# Substitutions in an antibody Fv modeled against ribosomal protein uL22

The target is large ribosomal subunit protein uL22 from Myxococcota.

Target sequence: MQARALVRGISMSPRKMRVVANLVRNKSVEHAVGLLDLMPKKAAGIISKAIKSAAANAEERSGGDASIDQLRIHTIAVDGGSIAKRWMPRSMGRANRINHRTSHLTVVVTDDE

Starting Fv, numbered sequentially along each chain: VH: QVKLQQSGAEFVKAGASVKLSCKTSGYTFTLYLIHWVKQSPGQGLEWIGEIDAEDGDTNYNQKFKGKATLTVDKSSSTAYMHLNSLTSEDSAVYYCTSIFGPNFSWGQGTTVTVSS VL: DIELTQSPLSLPVSLGDQASISCTSSQSFQSKFSKLQVHWYLQKPGQSPKLLIYTNSYRASGVPDRFSGSGSGTDFTLKISRVEAADLGIYFCSQYYKSTTTFGGGTKLEIK

Predicted complex (target, then binder):
């Protein structure tokens, strides 16, 4: 049985997200959440929340039979999202264009080997 | 190699302030929290607070709010802790520590001695 | 606010003995997706603390397998199967929950 969570429009570059995602790839859900709790709250918090969402979905799909102790991260993938463009006026009315990278995060958890 | 190098011992009078530094190397500074910990003579550890090196966001132990102020300088990969209004109760060894995955790296500690 | 209580405060041993150190939390929190996670440190005389066990049972890099951690709910244990002179010092448990870190009071492992 597998379950997933998708988080779109994350205001963080894919490169920064992937550094943290790589640390937890192929780990048990319990191990991964523990590692992420020791990490910087931005990327680690986003990934931890996504893992917990995927685990909650697994429990719901299993009718309450799945437990966190039996789940592992099957897939964790970070894709580039749209580039958010912002105009930030300076004093005296000059606007600056700021490019802001976004990410999409996909987490799949499984109770299989 | 990950290294956290702390500033040297401080000998200060009560009522003064001190700014401790923690210079890091061997990893990407902005990806990890910097924690500060107090160890009183002959005693255990007290967590002071943490700072996110990327944006400067802080969380403090309530006991140290108003006493400690944490900052970072990303250009030098250095974290700072400012302690104000020092008393003899502030005499301790202060550590910075950075946690990256399963590894913890601690600075060597900075001894602060407050004279009356 | 979670308090961690360590027992014993002092643990005299002979070299080669087994040693067991307890860490008990003031709150039992466990959800389907989060458990209390306890970390263990050793502070040797004149040194900064060093991580031994993280997340209840995982050994940090370079920590020998005579160190093991276990526990759940409110009760956590660090075991040393054969105490060596290098293992002497003060052991601390800690936890991180909702952006707050707390430490146990310490257990001094010392020679009888």
């Amino acid at each position: 049985m597998q379950a997933r969570a998708l988080v779109r429009g994350i205001s963080m570059s894919p490169r920064k997200m992937r550094v943290v995602a790589n640390l937890v790839r192929n780990k048990s859900v319990e191990h991964a959440v523990g590692l992420l709790d020791l990490m910087p709250k931005k990327a680690a918090g986003i990934i931890s929340k996504a893992i917990k969402s995927a685990a909650a979905n697994a429990e719901e799909r299993s009718g309450g039979d799945a437990s966190i102790d039996q789940l592992r991260i099957h897939t964790i993938a970070v894709d580039g999202g749209s580039i958010a463009k912002r105009w930030m006026p300076r004093s005296m009315g000059r606007a600056n264009r700021i490019n802001h990278r976004t990410s999409h995060l996909t987490v799949v958890v499984t109770d299989d080997e | 190699q990950v290294k956290l190098q702390q500033s040297g011992a401080e000998f200060v009078k009560a009522g003064a302030s001190v700014k401790l530094s923690c210079k890091t190397s061997g990893y990407t500074f902005t990806l990890y929290l910097i924690h500060w910990v107090k160890q009183s003579p002959g005693q255990g550890l007290e967590w002071i607070g943490e700072i996110d090196a990327e944006d400067g966001d802080t969380n403090y132990n309530q006991k140290f709010k108003g006493k400690a102020t944490l900052t970072v300088d990303k250009s030098s990969s250095t974290a700072y802790m400012h302690l104000n209004s020092l008393t003899s109760e502030d005499s301790a060894v202060y550590y910075c520590t950075s946690i990256f995955g399963p590894n913890f790296s601690w600075g060597q500690g900075t001894t602060v001695t407050v004279s009356s | 606010d979670i308090e961690l209580t360590q027992s014993p405060l002092s643990l005299p041993v002979s070299l080669g003995d087994q040693a067991s150190i307890s860490c008990t939390s003031s709150q039992s929190f466990q959800s389907k997706f989060s458990k209390l996670q306890v970390h263990w440190y050793l502070q040797k005389p004149g040194q900064s603390p060093k991580l031994l066990i993280y997340t209840n049972s995982y050994r940090a890099s370079g920590v020998p397998d005579r160190f093991s951690g276990s526990g759940s709910g409110t009760d956590f244990t660090l075991k040393i199967s054969r105490v060596e002179a290098a293992d002497l010092g003060i052991y601390f448990c800690s936890q991180y929950y909702k952006s707050t870190t707390t430490f146990g009071g310490g257990t001094k492992l010392e020679i009888k």

All structures and binding effects here are computed predictions, not measurements.

1. The first variant has leucine in place of VL Lys35, which forms salt bridges with the target's Glu30 and Asp69. The substitution is predicted to compromise affinity, and the starting design stays. No reliable pose emerges, but leucine cannot pair with acids, which probably explains the loss.

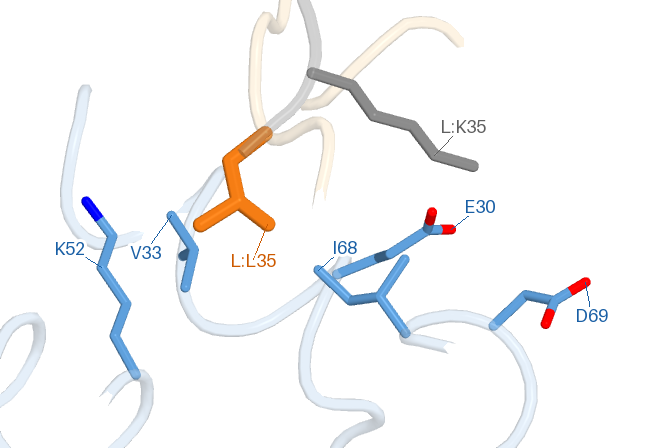
Leucine in place of VL Lys35 near target Glu30 and Asp69, with the old side chain gray, the new one orange and target residues blue. The close-ups each come from a single predicted structure, whose polar contacts are dashed; the discussion ignores those that don't recur across predictions.

2. Glutamate goes in place of VL Gln37, which grazes target Glu30, Val33, Gly34 and Asp37. If this substitution is made, binding is likely to be poorer. The model cannot place the Fv with confidence; the added negative charge is plausibly repelled by the nearby acids.

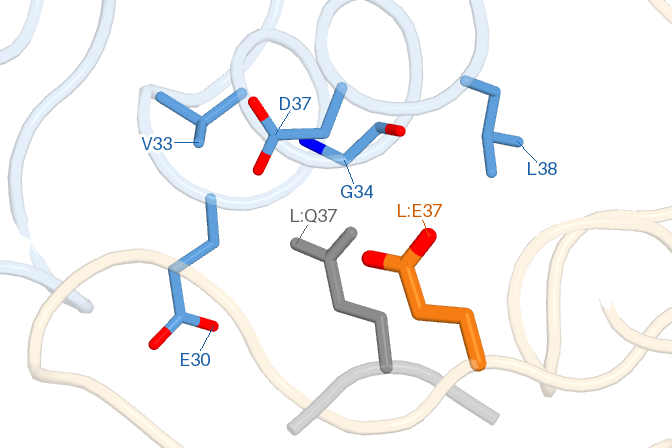
Glutamate in place of VL Gln37, with target Glu30, Gly34 and Asp37.

3. This variant has glutamine in place of VH Glu54, asparagine in place of VH Asp57 and arginine in place of VL Phe33. The acids pair with target Lys16 and Lys41, respectively, while the ring rests on target Lys52, Ala55, Ala56 and Ile68. The predicted verdict for binding is impairment. The pose is uncertain, and either neutralizing the acids or putting charge on a largely nonpolar patch could be responsible.

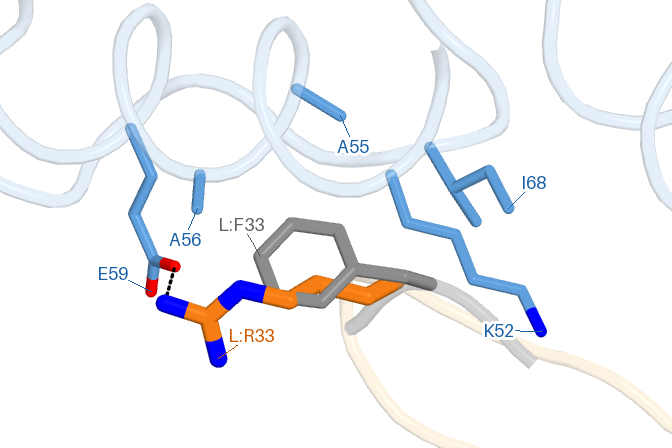
Arginine in place of VL Phe33, with target Lys52, Ala55, Ala56 and Ile68.

4. Leucine goes in place of VH Phe100, which brushes target Met39, and glutamine in place of VL Tyr58, which lies against target His31. With these substitutions, predicted affinity falls, so the starting design remains the best so far. There is no dependable pose, although losing either ring might cost packing surface.

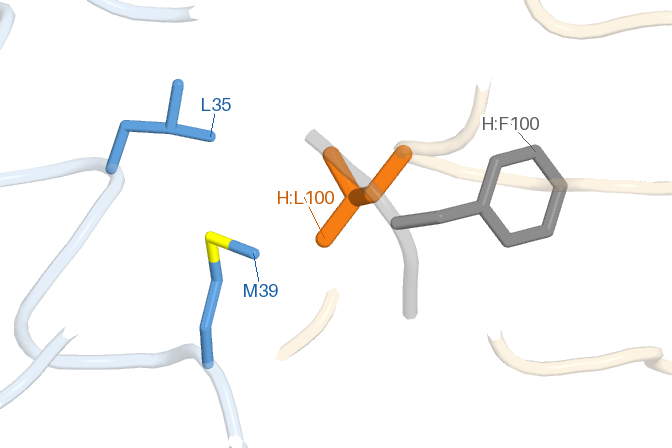
Leucine in place of VH Phe100, with target Leu35 and Met39.

5. Here leucine stands in place of VH Tyr32, and arginine in place of both VL Lys32 and VL Gln37. The tyrosine contacts target Met39 and Pro40, the lysine pairs with target Glu59, and the glutamine skims the surface around target Asp37. Predicted recognition is better, and this variant becomes the best design so far.

VL Arg37 lies on target Gly34 and forms a salt bridge with target Asp37. VL Arg32 keeps the Glu59 pairing and reaches target Ile68, while VH Leu32 makes no lasting contact. Elsewhere, VH Asp52 gains a bridge to target Lys16, but those to target Lys41 and Asp69 disappear. A better charge match is a plausible cause, though no substitution is isolated.

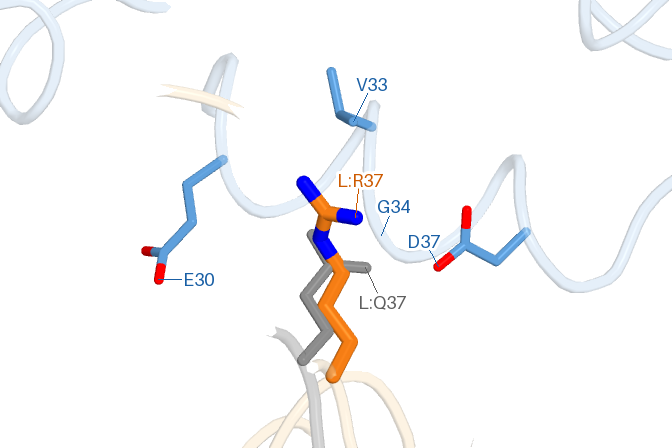
Arginine in place of VL Gln37, with target Glu30, Gly34 and Asp37.

6. Valine goes in place of VH Asp52, now paired with target Lys16. The predicted outcome is a large gain of affinity, and the valine is carried forward. It only grazes target Pro40, while VH Phe100 settles against target Met39. These contacts hardly explain so large a gain; perhaps burying a charge near the proline costs more than the salt bridge repays.

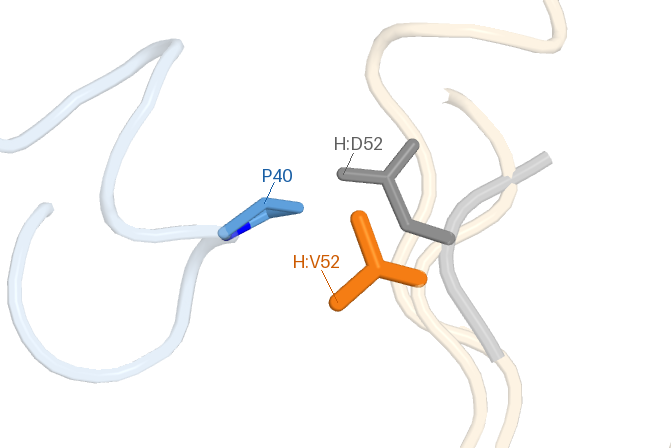
Valine in place of VH Asp52 beside target Pro40, with the old binder overlaid on the new pose.

7. This variant has phenylalanine in place of VH Asp55, proline in place of VH Phe100 and glutamate in place of VL Arg37. The old residues, in order, pair with target Lys42, cover target Val19, Leu23 and Met39, and pair with target Asp37. The substitutions are predicted to compromise affinity severely and are dropped. No trustworthy pose results. The charge reversal echoes variant 2, but losing the aspartate or the ring could also matter.

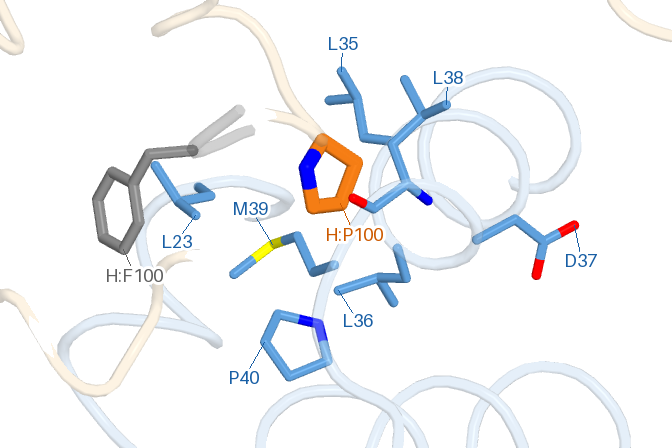
Proline in place of VH Phe100 near target Leu23 and Met39, with the variant overlaid on the earlier design's pose.

8. Tyrosine returns in place of VH Leu32, with aspartate in place of VL His39 and histidine in place of VL Tyr54. The leucine brushes target Pro40, and VL His39 contacts target Leu38. VL Tyr54, a framework residue, hydrogen-bonds to target His31 and packs against it and Leu35. If these substitutions are made, binding is likely to be much poorer, so variant 6 stays. The pose is unresolved; a charge beside target Leu38 and a smaller ring over Leu35 are both plausible liabilities.

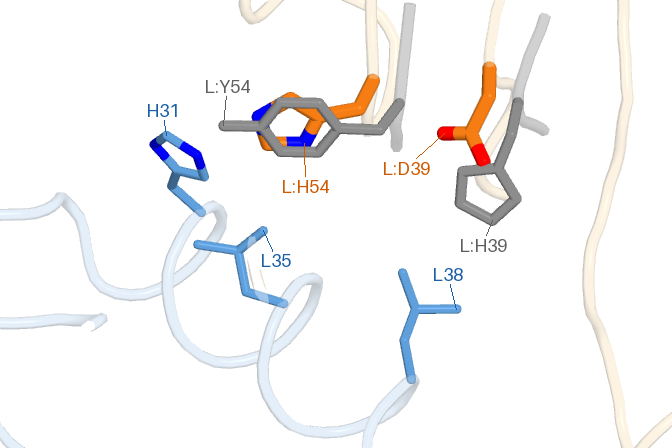
Histidine in place of VL Tyr54 and aspartate in place of VL His39, with target His31, Leu35 and Leu38.

9. Isoleucine goes in place of VH Thr28 and phenylalanine in place of VL Tyr97. Neither old residue touches the target consistently. The predicted verdict is improvement, and both substitutions join the best design so far. VH Ile28 lightly touches target Arg15, Lys16 and Val19, while VL Phe97 still has no steady contact. Extra nonpolar surface may help, but the contacts explain little.

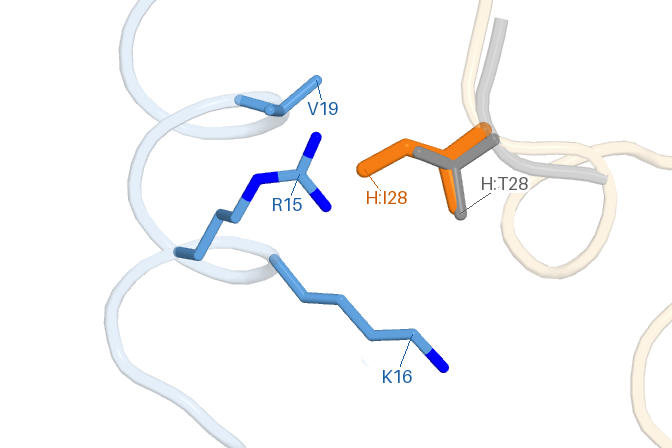
Isoleucine in place of VH Thr28, with target Arg15, Lys16 and Val19.

10. This variant has tryptophan in place of both VH Phe100 and VL Phe33, and phenylalanine in place of VL Arg37. The old rings cover the patches around target Met39 and Ile68, respectively, and the arginine pairs with target Asp37. With these substitutions, predicted affinity falls sharply, and variant 9 stays.

Both tryptophans still pack, and VL Phe37 contacts target Glu30, Val33 and Gly34. However, the bridge to target Asp37 is gone, VH Thr30 loses its hydrogen bond to target Lys16, and VH Leu31 leaves target Lys16 and Val20. The added bulk may shift the Fv, compounding the lost charge.

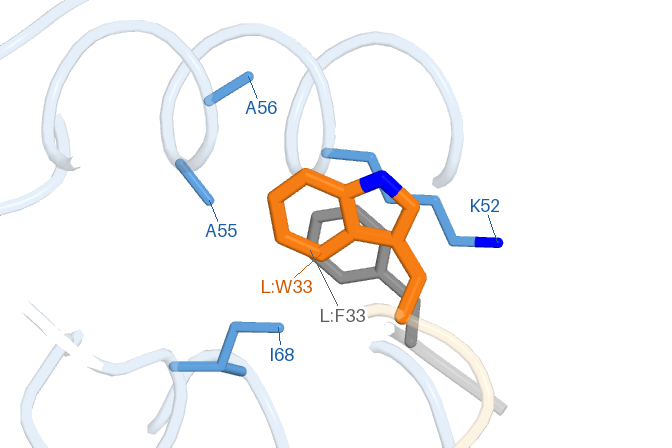
Tryptophan in place of VL Phe33, with target Ala55, Ala56 and Ile68.

11. Arginine goes in place of VL Tyr96, which rests on target Leu38. In this variant, predicted recognition is poorer, and the tyrosine stays. The arginine hydrogen-bonds to the backbone of target Asp37, forming no salt bridge, which apparently does not repay the lost packing.

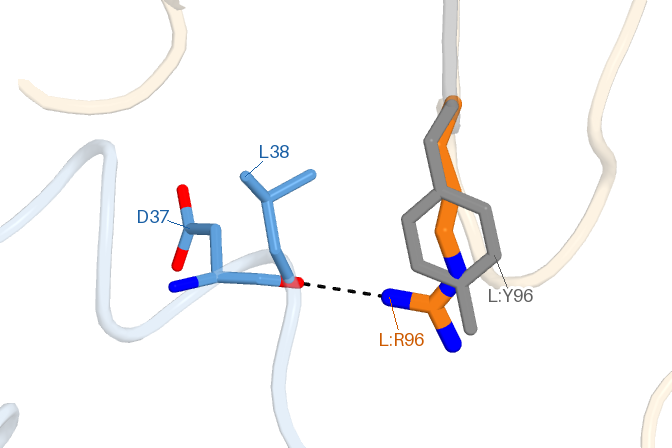
Arginine in place of VL Tyr96, with target Asp37 and Leu38.

12. Asparagine stands in place of VH Leu31, isoleucine in place of VH Leu32 and lysine in place of VL Arg37. VH Leu31 covers target Lys16, Val19 and Val20, its neighbor grazes target Pro40, and the arginine engages target Gly34 and Asp37. The predicted outcome is a large loss of affinity, so none is kept.

The isoleucine and lysine preserve their predecessors' contacts, but VH Asn31 retains only target Val20. The VH Thr30 hydrogen bond also disappears, as does a bridge from VH Glu54 to target Lys42. The polar asparagine is the likeliest cause, though it is not tested alone.

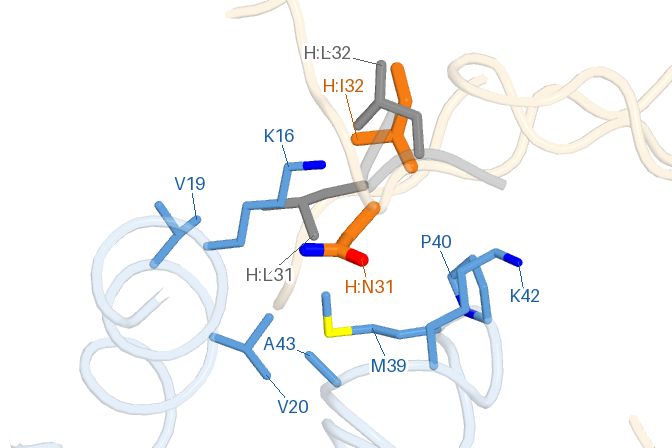
Asparagine in place of VH Leu31 and isoleucine in place of VH Leu32, with target Lys16, Val19, Val20 and Pro40.

13. This variant has histidine in place of VH Leu31, isoleucine in place of VH Pro102 and serine in place of VL Tyr58. The leucine lies on the target's Val19 patch and the proline on its Leu35, while the tyrosine contacts its His31 and hydrogen-bonds to its Glu30. The substitutions are predicted to compromise affinity heavily and are discarded. Without a credible pose, lost packing at any of these sites remains a possible cause.

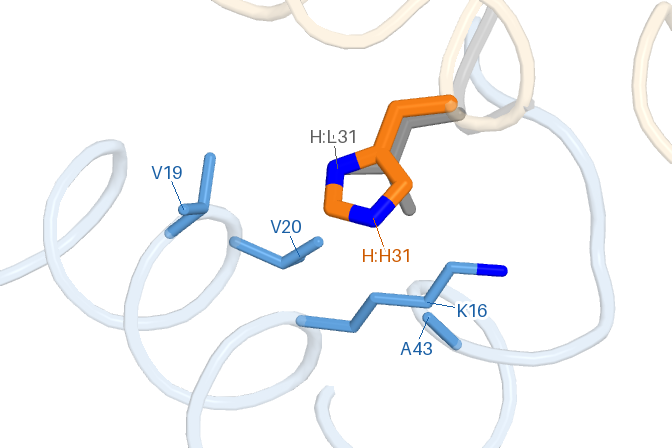
Histidine in place of VH Leu31 near target Lys16, Val19 and Val20, with the variant overlaid on the earlier design's pose.

14. Serine goes in place of VH Leu31, over target Val19 and Val20, and leucine in place of VL Tyr96, against target Leu38. If these substitutions are made, binding is likely to be far poorer, and variant 9 stays. The serine merely grazes target Pro40, and the leucine target Asp37. New hydrogen bonds from VH Gly101 and VL Ser99 to the target appear insufficient to offset the vacated nonpolar contacts.

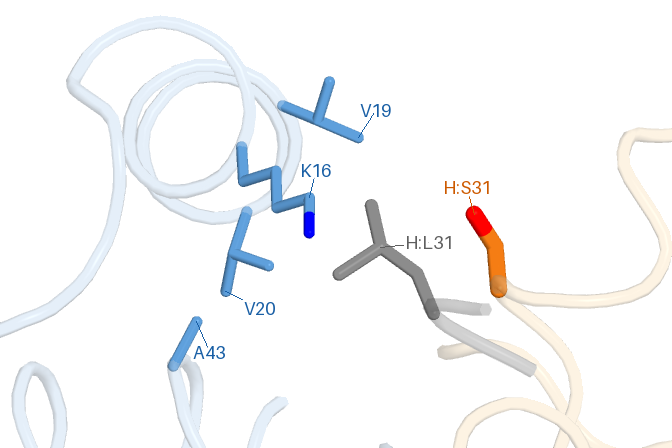
Serine in place of VH Leu31, with target Lys16, Val19 and Val20.

15. Asparagine stands in place of VL Lys35, paired with target Glu30, and methionine in place of VL Tyr96, resting on target Leu38. The predicted verdict is severe impairment. The methionine still reaches that leucine, but the asparagine has no steady partner, and VH contacts with target Lys16, Val20 and Lys42 are lost. As in variant 1, removing the positive charge probably hurts, though the methionine may contribute.

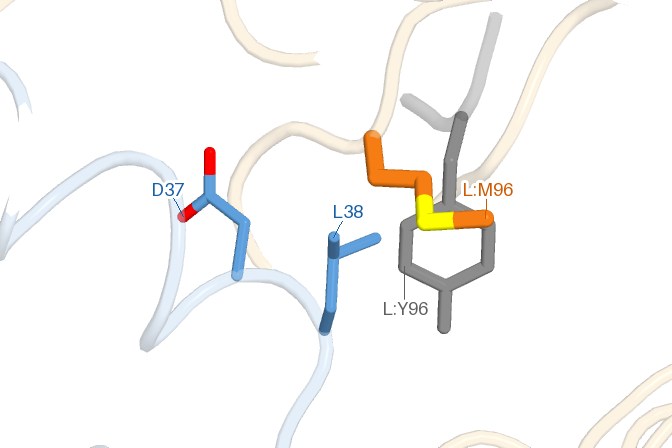
Methionine in place of VL Tyr96, with target Asp37 and Leu38.

The best design overall is variant 9, predicted to bind far better than the start. It carries the substitutions to Ile28, Leu32 and Val52 in VH and to Arg32, Arg37 and Phe97 in VL.

Final Fv: VH: QVKLQQSGAEFVKAGASVKLSCKTSGYIFTLLLIHWVKQSPGQGLEWIGEIVAEDGDTNYNQKFKGKATLTVDKSSSTAYMHLNSLTSEDSAVYYCTSIFGPNFSWGQGTTVTVSS VL: DIELTQSPLSLPVSLGDQASISCTSSQSFQSRFSKLRVHWYLQKPGQSPKLLIYTNSYRASGVPDRFSGSGSGTDFTLKISRVEAADLGIYFCSQYFKSTTTFGGGTKLEIK

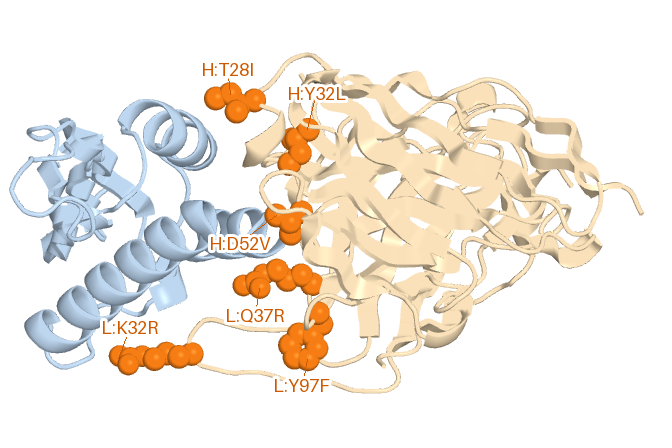
The final complex, with the target pale blue, the Fv pale orange and side chains that differ from the start as orange spheres.

The predictions favor nonpolar cover for the target's exposed hydrophobic residues: VH Leu31 and Phe100 over Val19, Val20, Leu23 and Met39; VH Leu33 and Val52 at Pro40; VH Ile99, VH Phe104 and VL Tyr96 on Leu38; and VL Phe33 on Ala55 and Ile68. VL Tyr54 and Tyr58 combine packing on target His31 with hydrogen bonding.

They also favor complementary charges, with VL Arg32, Lys35 and Arg37 facing target Glu59, Glu30 and Asp37, and VH Glu54 facing target Lys16 and Lys42. They disfavor an acid at VL 37, aspartate at VH 52, an uncharged residue at VL 35 and arginine at VL 96. Polar residues at VH 31 and tryptophans at VH 100 and VL 33 also look best avoided, although these appear only alongside other substitutions.